The target is an IS200/IS605 family transposase from a Gemmatimonadota bacterium.

Target sequence: MPSWVYPGLAPGVRKPGLHLSAHRAFQTYAHITWHTWRRVGCIDARAAREVRIAVASAANRTGVQVVKGEVLANHIHLLVSFRPDTRISDFMRLAKSVSATRANRFVVGAVRWARGYYVATIHKSDLPRVIRYIAQQFQRHPDLIPRPSRFSDPGRKPGVNEQGIWGDLANPSHQPLNRPR

Starting minibinder: MGYKINIRMPNAKSRDDKRQLEALKAIARELLADAEKDPSERKALEEFIKELSKLGYEVSIEFPDKQ

The two are predicted to dock like this:
Amino acid sequence: MPSWVYPGLAPGVRKPGLHLSAHRAFQTYAHITWHTWRRVGCIDARAAREVRIAVASAANRTGVQVVKGEVLANHIHLLVSFRPDTRISDFMRLAKSVSATRANRFVVGAVRWARGYYVATIHKSDLPRVIRYIAQQFQRHPDLIPRPSRFSDPGRKPGVNEQGIWGDLANPSHQPLNRPR
Amino acid sequence: MGYKINIRMPNAKSRDDKRQLEALKAIARELLADAEKDPSERKALEEFIKELSKLGYEVSIEFPDKQ
């Protein structure tokens, strides 16, 4: 039985954040997807790494937090949280443009996104199911796992899968996460 | 105040890993607050912890004792 300090506050006492933060204090959760032009399976393992880095950078710059994500050969899933005043369209525009720019430095045309994206708001009680769904993308779509890059990439370590910021979270048996070895 | 939440991923060291952990902790706090107000909301918290554990996170939450 965990121990607990009784709050000691009577009903009706000011609760944290209630009196003023009703319009600003909570997070919004969304499941976001977008895909490559014509759904071409063009994203290899190096491109997927560059996409993950770019998405994390765009998220940080726009006040978005990536809760869970996975990059497949022709599309991406993100579960994100953000304050209600966040302009998610700025995040999306930045994430798509930077990811293509980063990936294409290695191979011209490595990533070409279709226009648009899909966004569904997620009630917090559904977050476990969405986390599980995203974590299972490689199992659900083994044909869309990004393939090893054809270019020589010294990588950080032989035998290590590409170290995505959230690729390890998608497959616990692959990476305890963590870091590349 | 009340709850202690610790979420770790072994070897998570990058700034982006740390931001993700803070987002997960924020979700856990919201789910705990809901469960404290309404016991029927405890299931979402338990499922969240279960999914994180499957993914390799180490999660510990110390609940207040309501004796």

Every structure and every verdict on binding here comes from a computed prediction of the interface, not from a measurement.

The first variant is A44V, in the binder's second helix, where Ala44 rests against the target's Ser125. It comes out far ahead of the starting design in the prediction and becomes the incumbent. The pose shifts, and Val44 reaches the target's Pro128 as well as Ser125. A somewhat larger nonpolar side chain probably fills space beside the proline ring that alanine leaves empty.

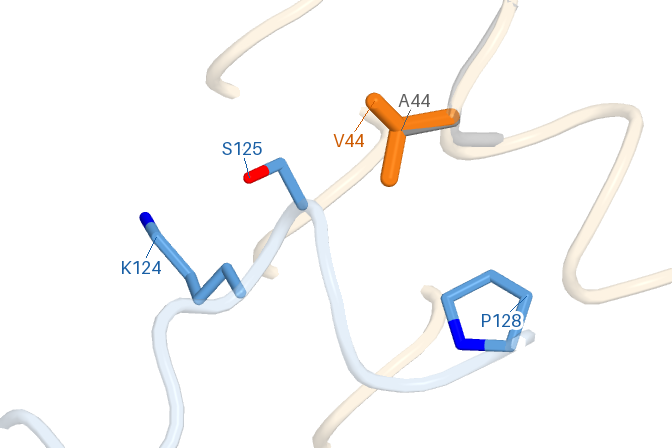
A44V beside target Lys124, Ser125 and Pro128, with the old side chain gray, the new one orange and target residues blue. Throughout, dashed lines are the polar contacts of just the one model drawn; the discussion ignores those that don't recur across predictions.

E62T changes a glutamate in the binder's second strand that has no lasting contact with the target. Predicted affinity is about the same, and the incumbent stays. Thr62 also sits clear of the target, which may be why losing the charge matters little.

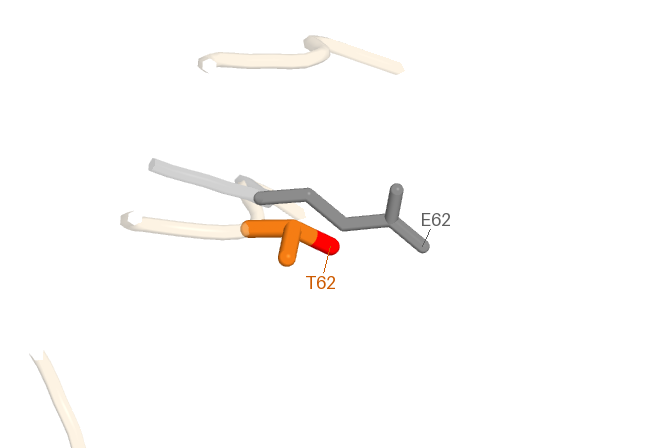
E62T, with no target residue near enough to draw.

R19F replaces an arginine in the binder's first helix that lies against the target's Asn60. The variant is expected to be a far weaker binder and is dropped. It has no reliable pose, so its contacts cannot be read, but a rigid aromatic ring may fit poorly beside this polar patch.

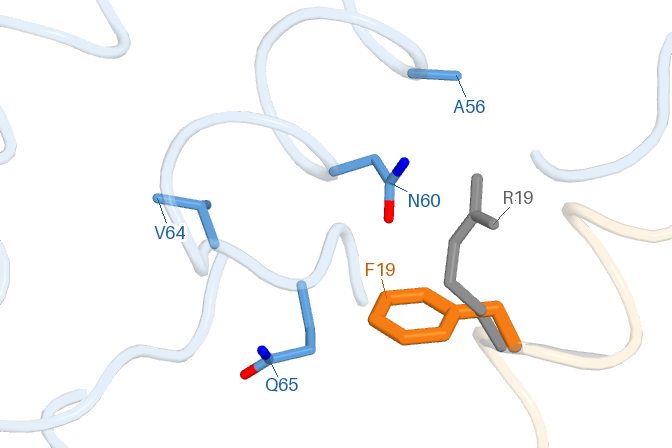
R19F laid onto the incumbent's pose, near target Ala56, Asn60, Val64 and Gln65.

R19N trades the same arginine, and its contact with target Asn60, for a short, neutral amide. It scores about level with the incumbent, which is kept. Asn19 only grazes the target's Gln65. Arginine's length and charge therefore seem dispensable, and the trouble with phenylalanine more likely lies in the bulk or hydrophobicity it adds.

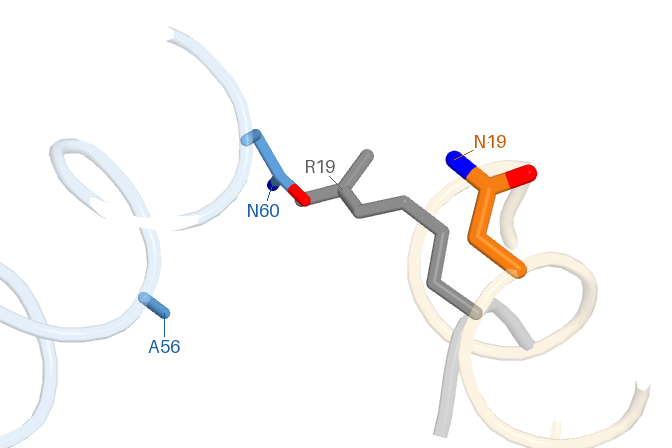
R19N near target Ala56 and Asn60.

N11S+Q20L+E51Q alters a binder loop and both helices. Asn11 has no regular partner, while Gln20 hydrogen-bonds to the backbone of target Val67 and Ile165 and leans on the latter. Glu51 lies against target Pro128 and Arg132, forming a salt bridge with the arginine. The variant underperforms badly in silico and is set aside. No dependable pose emerges. Leucine cannot make glutamine's side-chain hydrogen bonds, and Gln51 lacks the charge for a salt bridge, so either loss could be responsible.

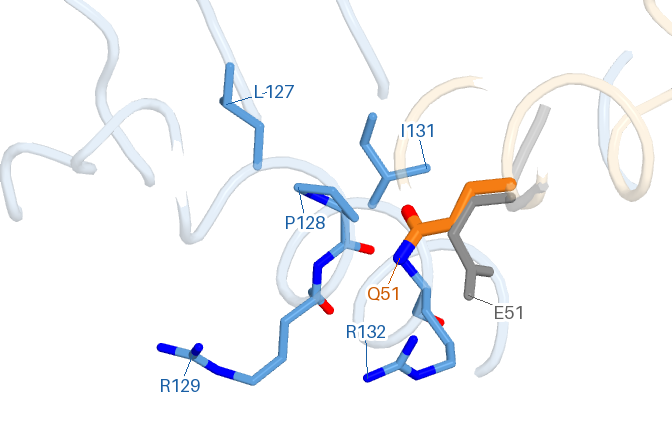
E51Q laid onto the incumbent's pose, among target Leu127, Pro128, Arg129, Ile131 and Arg132.

In D17N+E51R+Y57M, the binder gives up Asp17, which touches target Gly164 from the first helix, along with the salt-bridging Glu51 and Tyr57, a loop residue without a steady contact. Predicted affinity is far lower, and the incumbent holds. The binder cannot be placed with confidence. Repulsion between its new Arg51 and the target's Arg132 is plausible, though the other swaps may contribute.

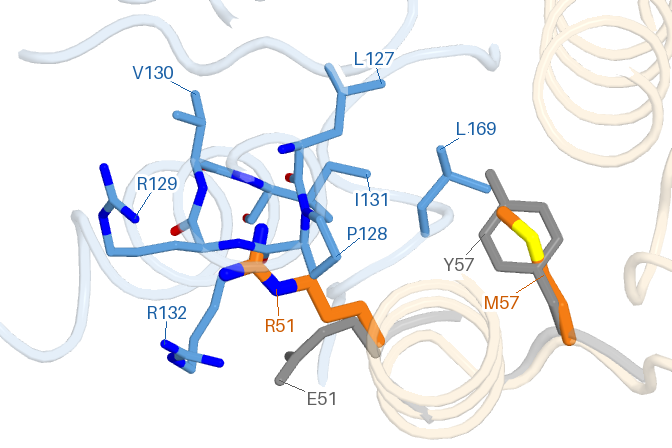
E51R and Y57M laid onto the incumbent's pose, with target Leu127 through Arg132 and Leu169.

Q20W changes only the binder's Gln20, the hydrogen-bond partner of the target backbone at Val67 and Ile165. This variant scores far below the incumbent and is discarded. Its pose is uncertain. A glutamine amide can both donate and accept hydrogen bonds, whereas tryptophan's much larger ring system offers only a donor and probably cannot satisfy the same backbone groups.

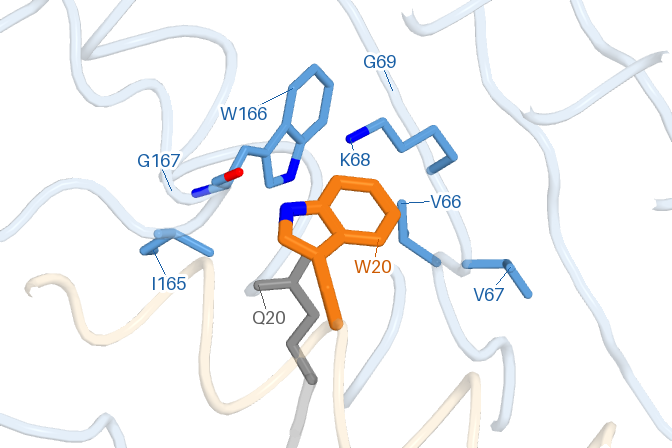
Q20W with target Val66 through Gly69 and Ile165 through Gly167.

L55K swaps a leucine in the binder's second helix that sits against the target's Lys68. It comes out far behind in the prediction, so leucine stays. There is no trustworthy pose, but the likely problem is charge. Leucine can lie along the hydrocarbon stem of Lys68, while another lysine brings like charges together.

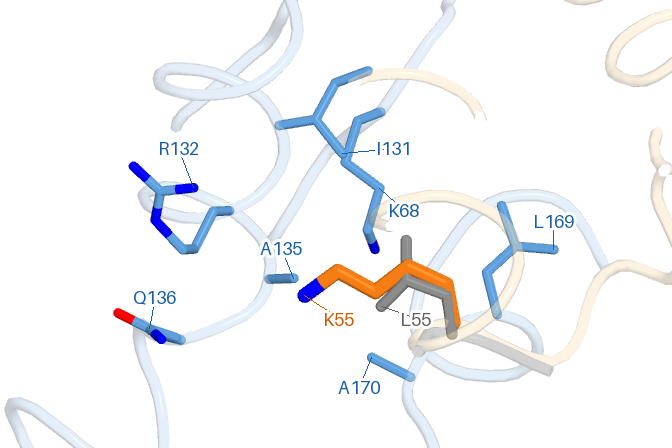
L55K laid onto the incumbent's pose, with target residues including Lys68, Ile131, Arg132 and Leu169.

V44E puts an acid where the binder's Val44 meets target Ser125 and Pro128. The variant is expected to be a weaker binder and is not kept. In a different pose, Glu44 touches and hydrogen-bonds to Ser125 but loses Pro128. The new polar bond apparently does not repay the lost nonpolar packing, consistent with valine's advantage over alanine.

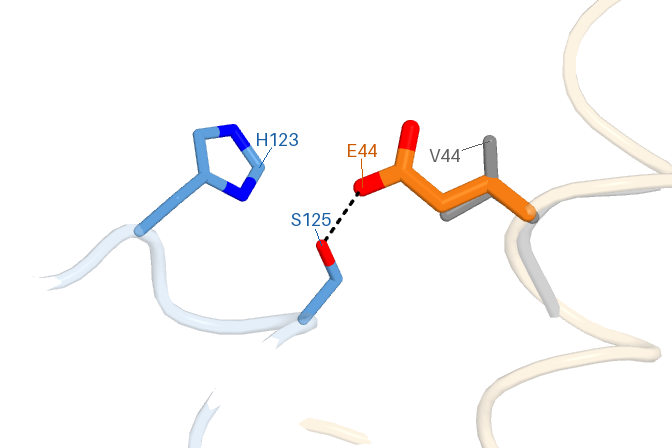
V44E near target His123 and Ser125, with the old binder laid onto the new pose.

M9D+E30H+L55M involves the binder's Met9, a loop residue with no stable target contact, Glu30 in the first helix, and Leu55. Glu30 hydrogen-bonds to target Tyr29 and the backbone of Gln27, and Leu55 rests on target Lys68. Predicted affinity is far lower, leaving the incumbent in place. With no settled pose, the cause is unclear. Histidine may fail to reproduce the glutamate's hydrogen bonds, or the loop may tolerate a charge poorly.

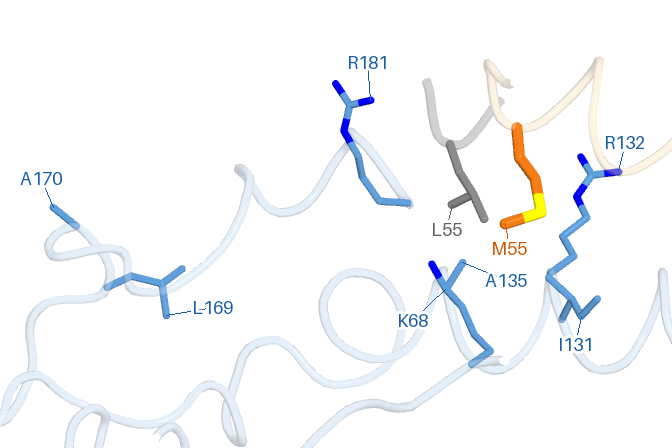
L55M with target residues including Lys68, Ile131, Leu169 and Ala170.

D16G+E30Q+L55M removes the side chain of the binder's Asp16, which contacts target Ile165 from the first helix. It also changes Glu30, bonded to target Gln27 and Tyr29, and Leu55, beside target Lys68. The combination underperforms in silico and is dropped. The binder sits differently, with Gly16 just brushing target Trp166. Gln30 keeps the Tyr29 bond and touches target Lys124 but loses Gln27. Met55 keeps Lys68 and makes backbone-to-backbone hydrogen bonds with target Leu169 and Ala170. These mixed gains and losses do not single out any swap.

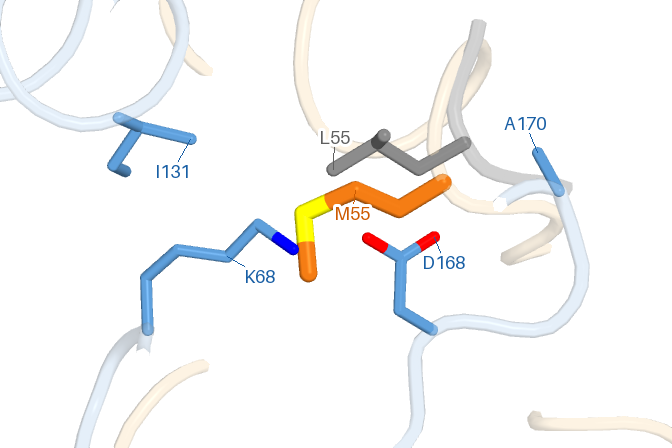
L55M near target Lys68, Ile131, Asp168 and Ala170, with the old binder laid onto the new pose.

E51W is a lone swap of the binder's Glu51, which lies across target Pro128 and pairs with Arg132. It scores far below the incumbent, and glutamate is retained. The prediction finds no convincing placement. Tryptophan both removes the negative charge and adds bulk, and either could upset the fit beside the arginine.

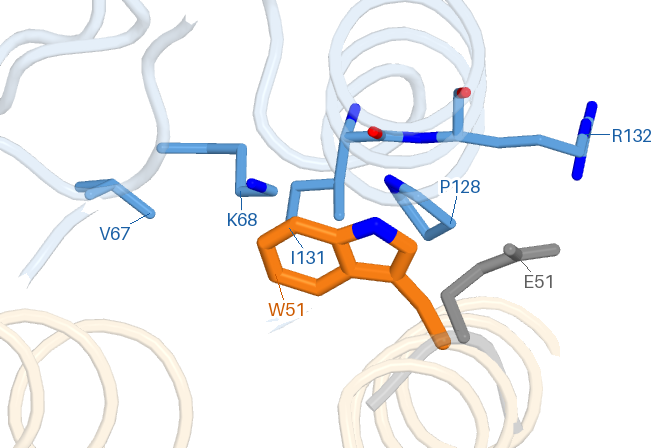
E51W laid onto the incumbent's pose, with target Val67, Lys68, Pro128, Ile131 and Arg132.

L24H+E51Y+G56V changes the binder's Leu24, a first-helix residue in faint contact with target Val67, together with Glu51, the partner of target Arg132, and Gly56, which lies in a loop without a steady contact. A far weaker binder is expected, so none of these swaps is carried forward. The pose is again unresolved. Loss of the salt bridge is a cause that would fit the other swaps at position 51, although His24 or Val56 could also strain the binder's own fold.

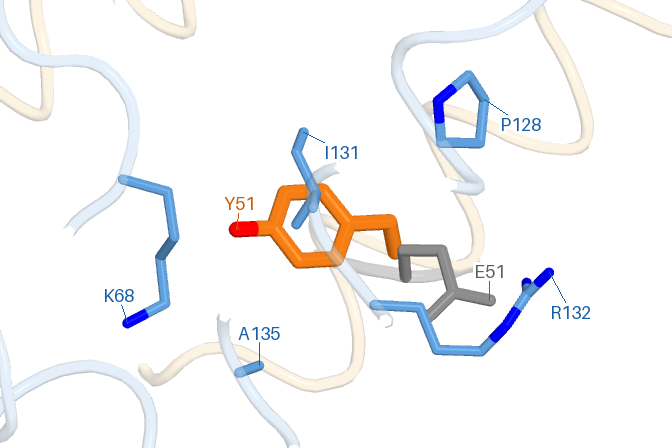
E51Y laid onto the incumbent's pose, with target Lys68, Pro128, Ile131, Arg132 and Ala135.

N6T+R15D+L55M alters the binder's Asn6 in the first strand and Arg15 in the first helix, neither in regular contact with the target, plus Leu55 against target Lys68. It outperforms the incumbent in silico and replaces it. Thr6 and Asp15 remain off the interface, while Met55 keeps Lys68 and adds a backbone-to-backbone hydrogen bond with target Ala170. As the pose shifts, the binder's Gln20 moves its packing from target Ile165 to Trp166 and bonds to the backbone of Gly167. Flexible methionine may help this target loop settle against the binder. However, it also appears in variants that fall behind and is never tested alone, so the gain belongs to the combination.

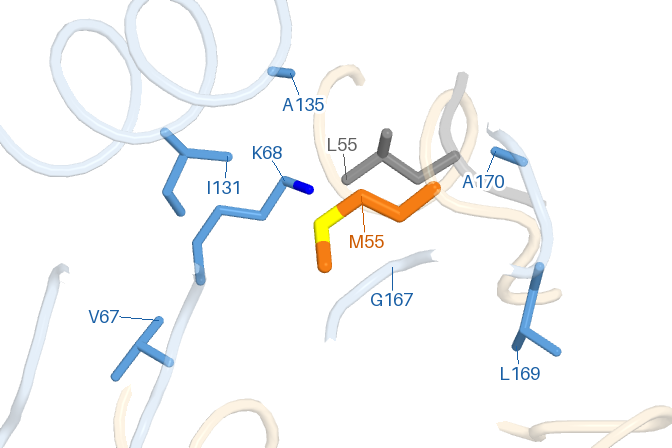
L55M with target residues including Lys68, Gly167, Leu169 and Ala170.

V44L+E51Q+M55A runs along the binder's second helix. Val44 touches target Ser125 and Pro128, Glu51 meets target Pro128 and Ile131 as well as its salt-bridge partner Arg132, and Met55 engages target Lys68 and Ala170. The variant comes out behind in the prediction and is not adopted. In a changed pose, Leu44 keeps valine's contacts and adds target Lys124, while Gln51 holds Pro128 and has a hydrogen bond to Arg132 in place of the salt bridge. Ala55 loses both partners and only skims target Arg132 and Ala135. The losses at 51 and 55 look the likelier causes, but neither is isolated.

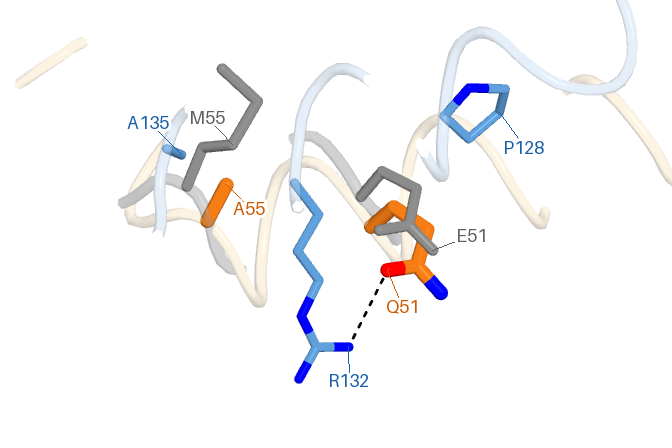
E51Q and M55A near target Pro128, Arg132 and Ala135, with the old binder laid onto the new pose.

A23H+L24F+I27W enlarges residues in the middle of the binder's first helix. Ala23 rests on target Gln65, Leu24 lightly touches target Val67, and Ile27 nestles among target Tyr29, Val67 and Leu127. Predicted affinity is far lower, and the incumbent stands. The helix moves to another surface of the target, with His23 on Arg61, Phe24 on Arg61, Thr62 and Leu94, and Trp27 on Ser57, Ala58, Arg61, Leu94 and Val98. The original site probably lacks room for all these rings together.

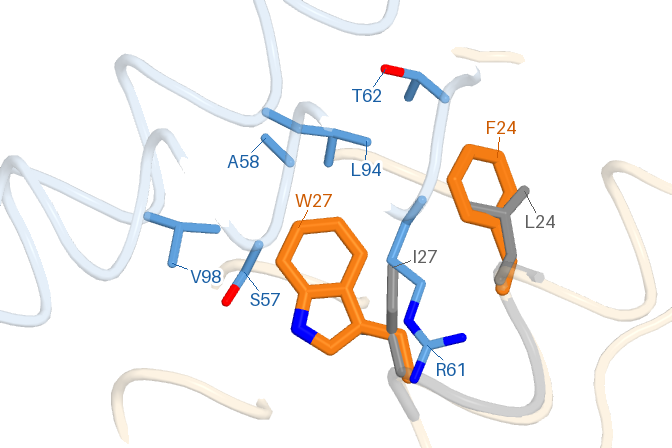
I27W and L24F with target Ser57, Ala58, Arg61, Thr62, Leu94 and Val98, the old binder laid onto the new pose.

D16G on its own removes a binder aspartate that now makes only glancing contact with target Ala56 and Ile165. The variant is expected to be a stronger binder and becomes the incumbent. Gly16 has no lasting target contact, but the pose shifts and the binder's Glu30 gains a salt bridge with target Lys124. The benefit seems indirect, perhaps because the helix can reseat without the aspartate. The earlier variant containing D16G also carries E30Q, which rules out that bridge and may help explain its different result.

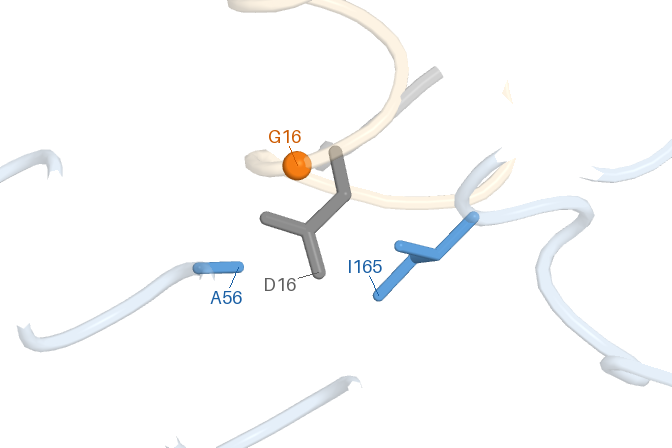
D16G near target Ala56 and Ile165.

D17S+E47F+K54M changes both binder helices. Asp17 touches target Gly164 and hydrogen-bonds to the backbone of Ile165. In the second helix, Glu47 lies on target Pro128 and Lys54 has no consistent partner. The variant scores far below the incumbent and is dropped. In the shifted pose, Ser17 merely grazes target Ile165, Trp166 and Gly167. Phe47 spreads over target Pro128, Arg129 and Arg132, the binder's Phe48 also reaches Pro128, and Met54 stays clear. Elsewhere, the binder's Met9 loses a contact with target Leu169, and Glu30 loses its salt bridge. The added aromatic packing apparently cannot offset these losses, though the blame cannot be assigned to one swap.

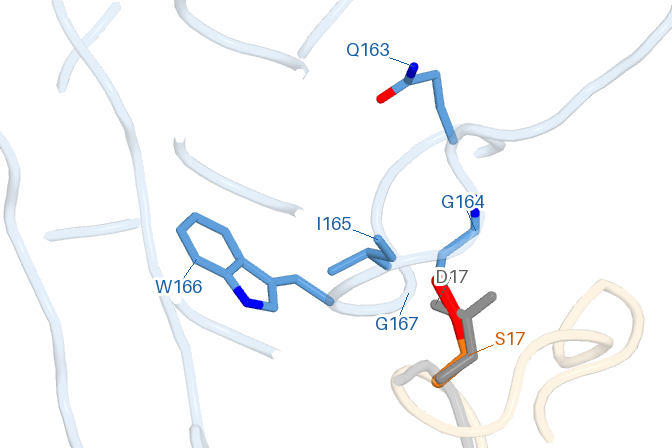
D17S beside target Gln163 through Gly167.

The best design overall is N6T+R15D+D16G+A44V+L55M. Its predicted affinity is far higher than that of the starting design, and its interface is modelled with confidence.

Final sequence: MGYKITIRMPNAKSDGDKRQLEALKAIARELLADAEKDPSERKVLEEFIKELSKMGYEVSIEFPDKQ

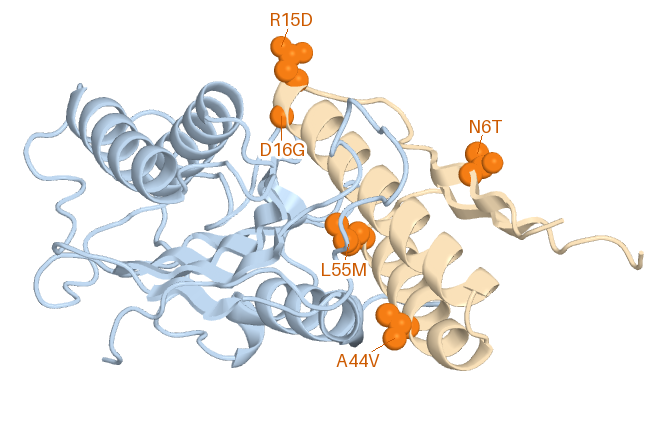
The final complex, with the target pale blue, the binder pale orange and side chains that differ from the start as orange spheres.

The predictions favor a binder whose two helices combine closely fitted nonpolar side chains with acids facing the target's basic residues. On the first helix, Ile27 sits among target Tyr29, Val67 and Leu127, and the small Ala23 lies against target Gln65. Gln20 supplies an amide for the backbone of target Val67 and rests on Trp166, while Asp17 bonds to the backbone of target Ile165. Glu30 and Asp34 pair with target Lys124, and Glu30 also bonds to Tyr29. Position 16 does better as glycine than as aspartate, and position 19 accepts either of the polar residues arginine and asparagine.

On the second helix, the predictions favor valine over alanine or glutamate at 44, against target Ser125 and Pro128. They favor glutamate at 51, opposite target Arg132, since every variant that replaces it falls behind. Position 55 suits a sizeable uncharged side chain, methionine or leucine, along target Lys68. The binder's Leu31 and Phe48 add packing on target Lys124 and Ile131, respectively, but like Asp34 they are never varied.

The clearest things to avoid, each predicted from a single swap, are phenylalanine at binder position 19, tryptophan at 20 or 51, glutamate at 44 and lysine at 55. Crowding positions 23, 24 and 27 with rings, or replacing Asp17 or Glu30, also looks unfavorable, although that evidence comes only from combined swaps.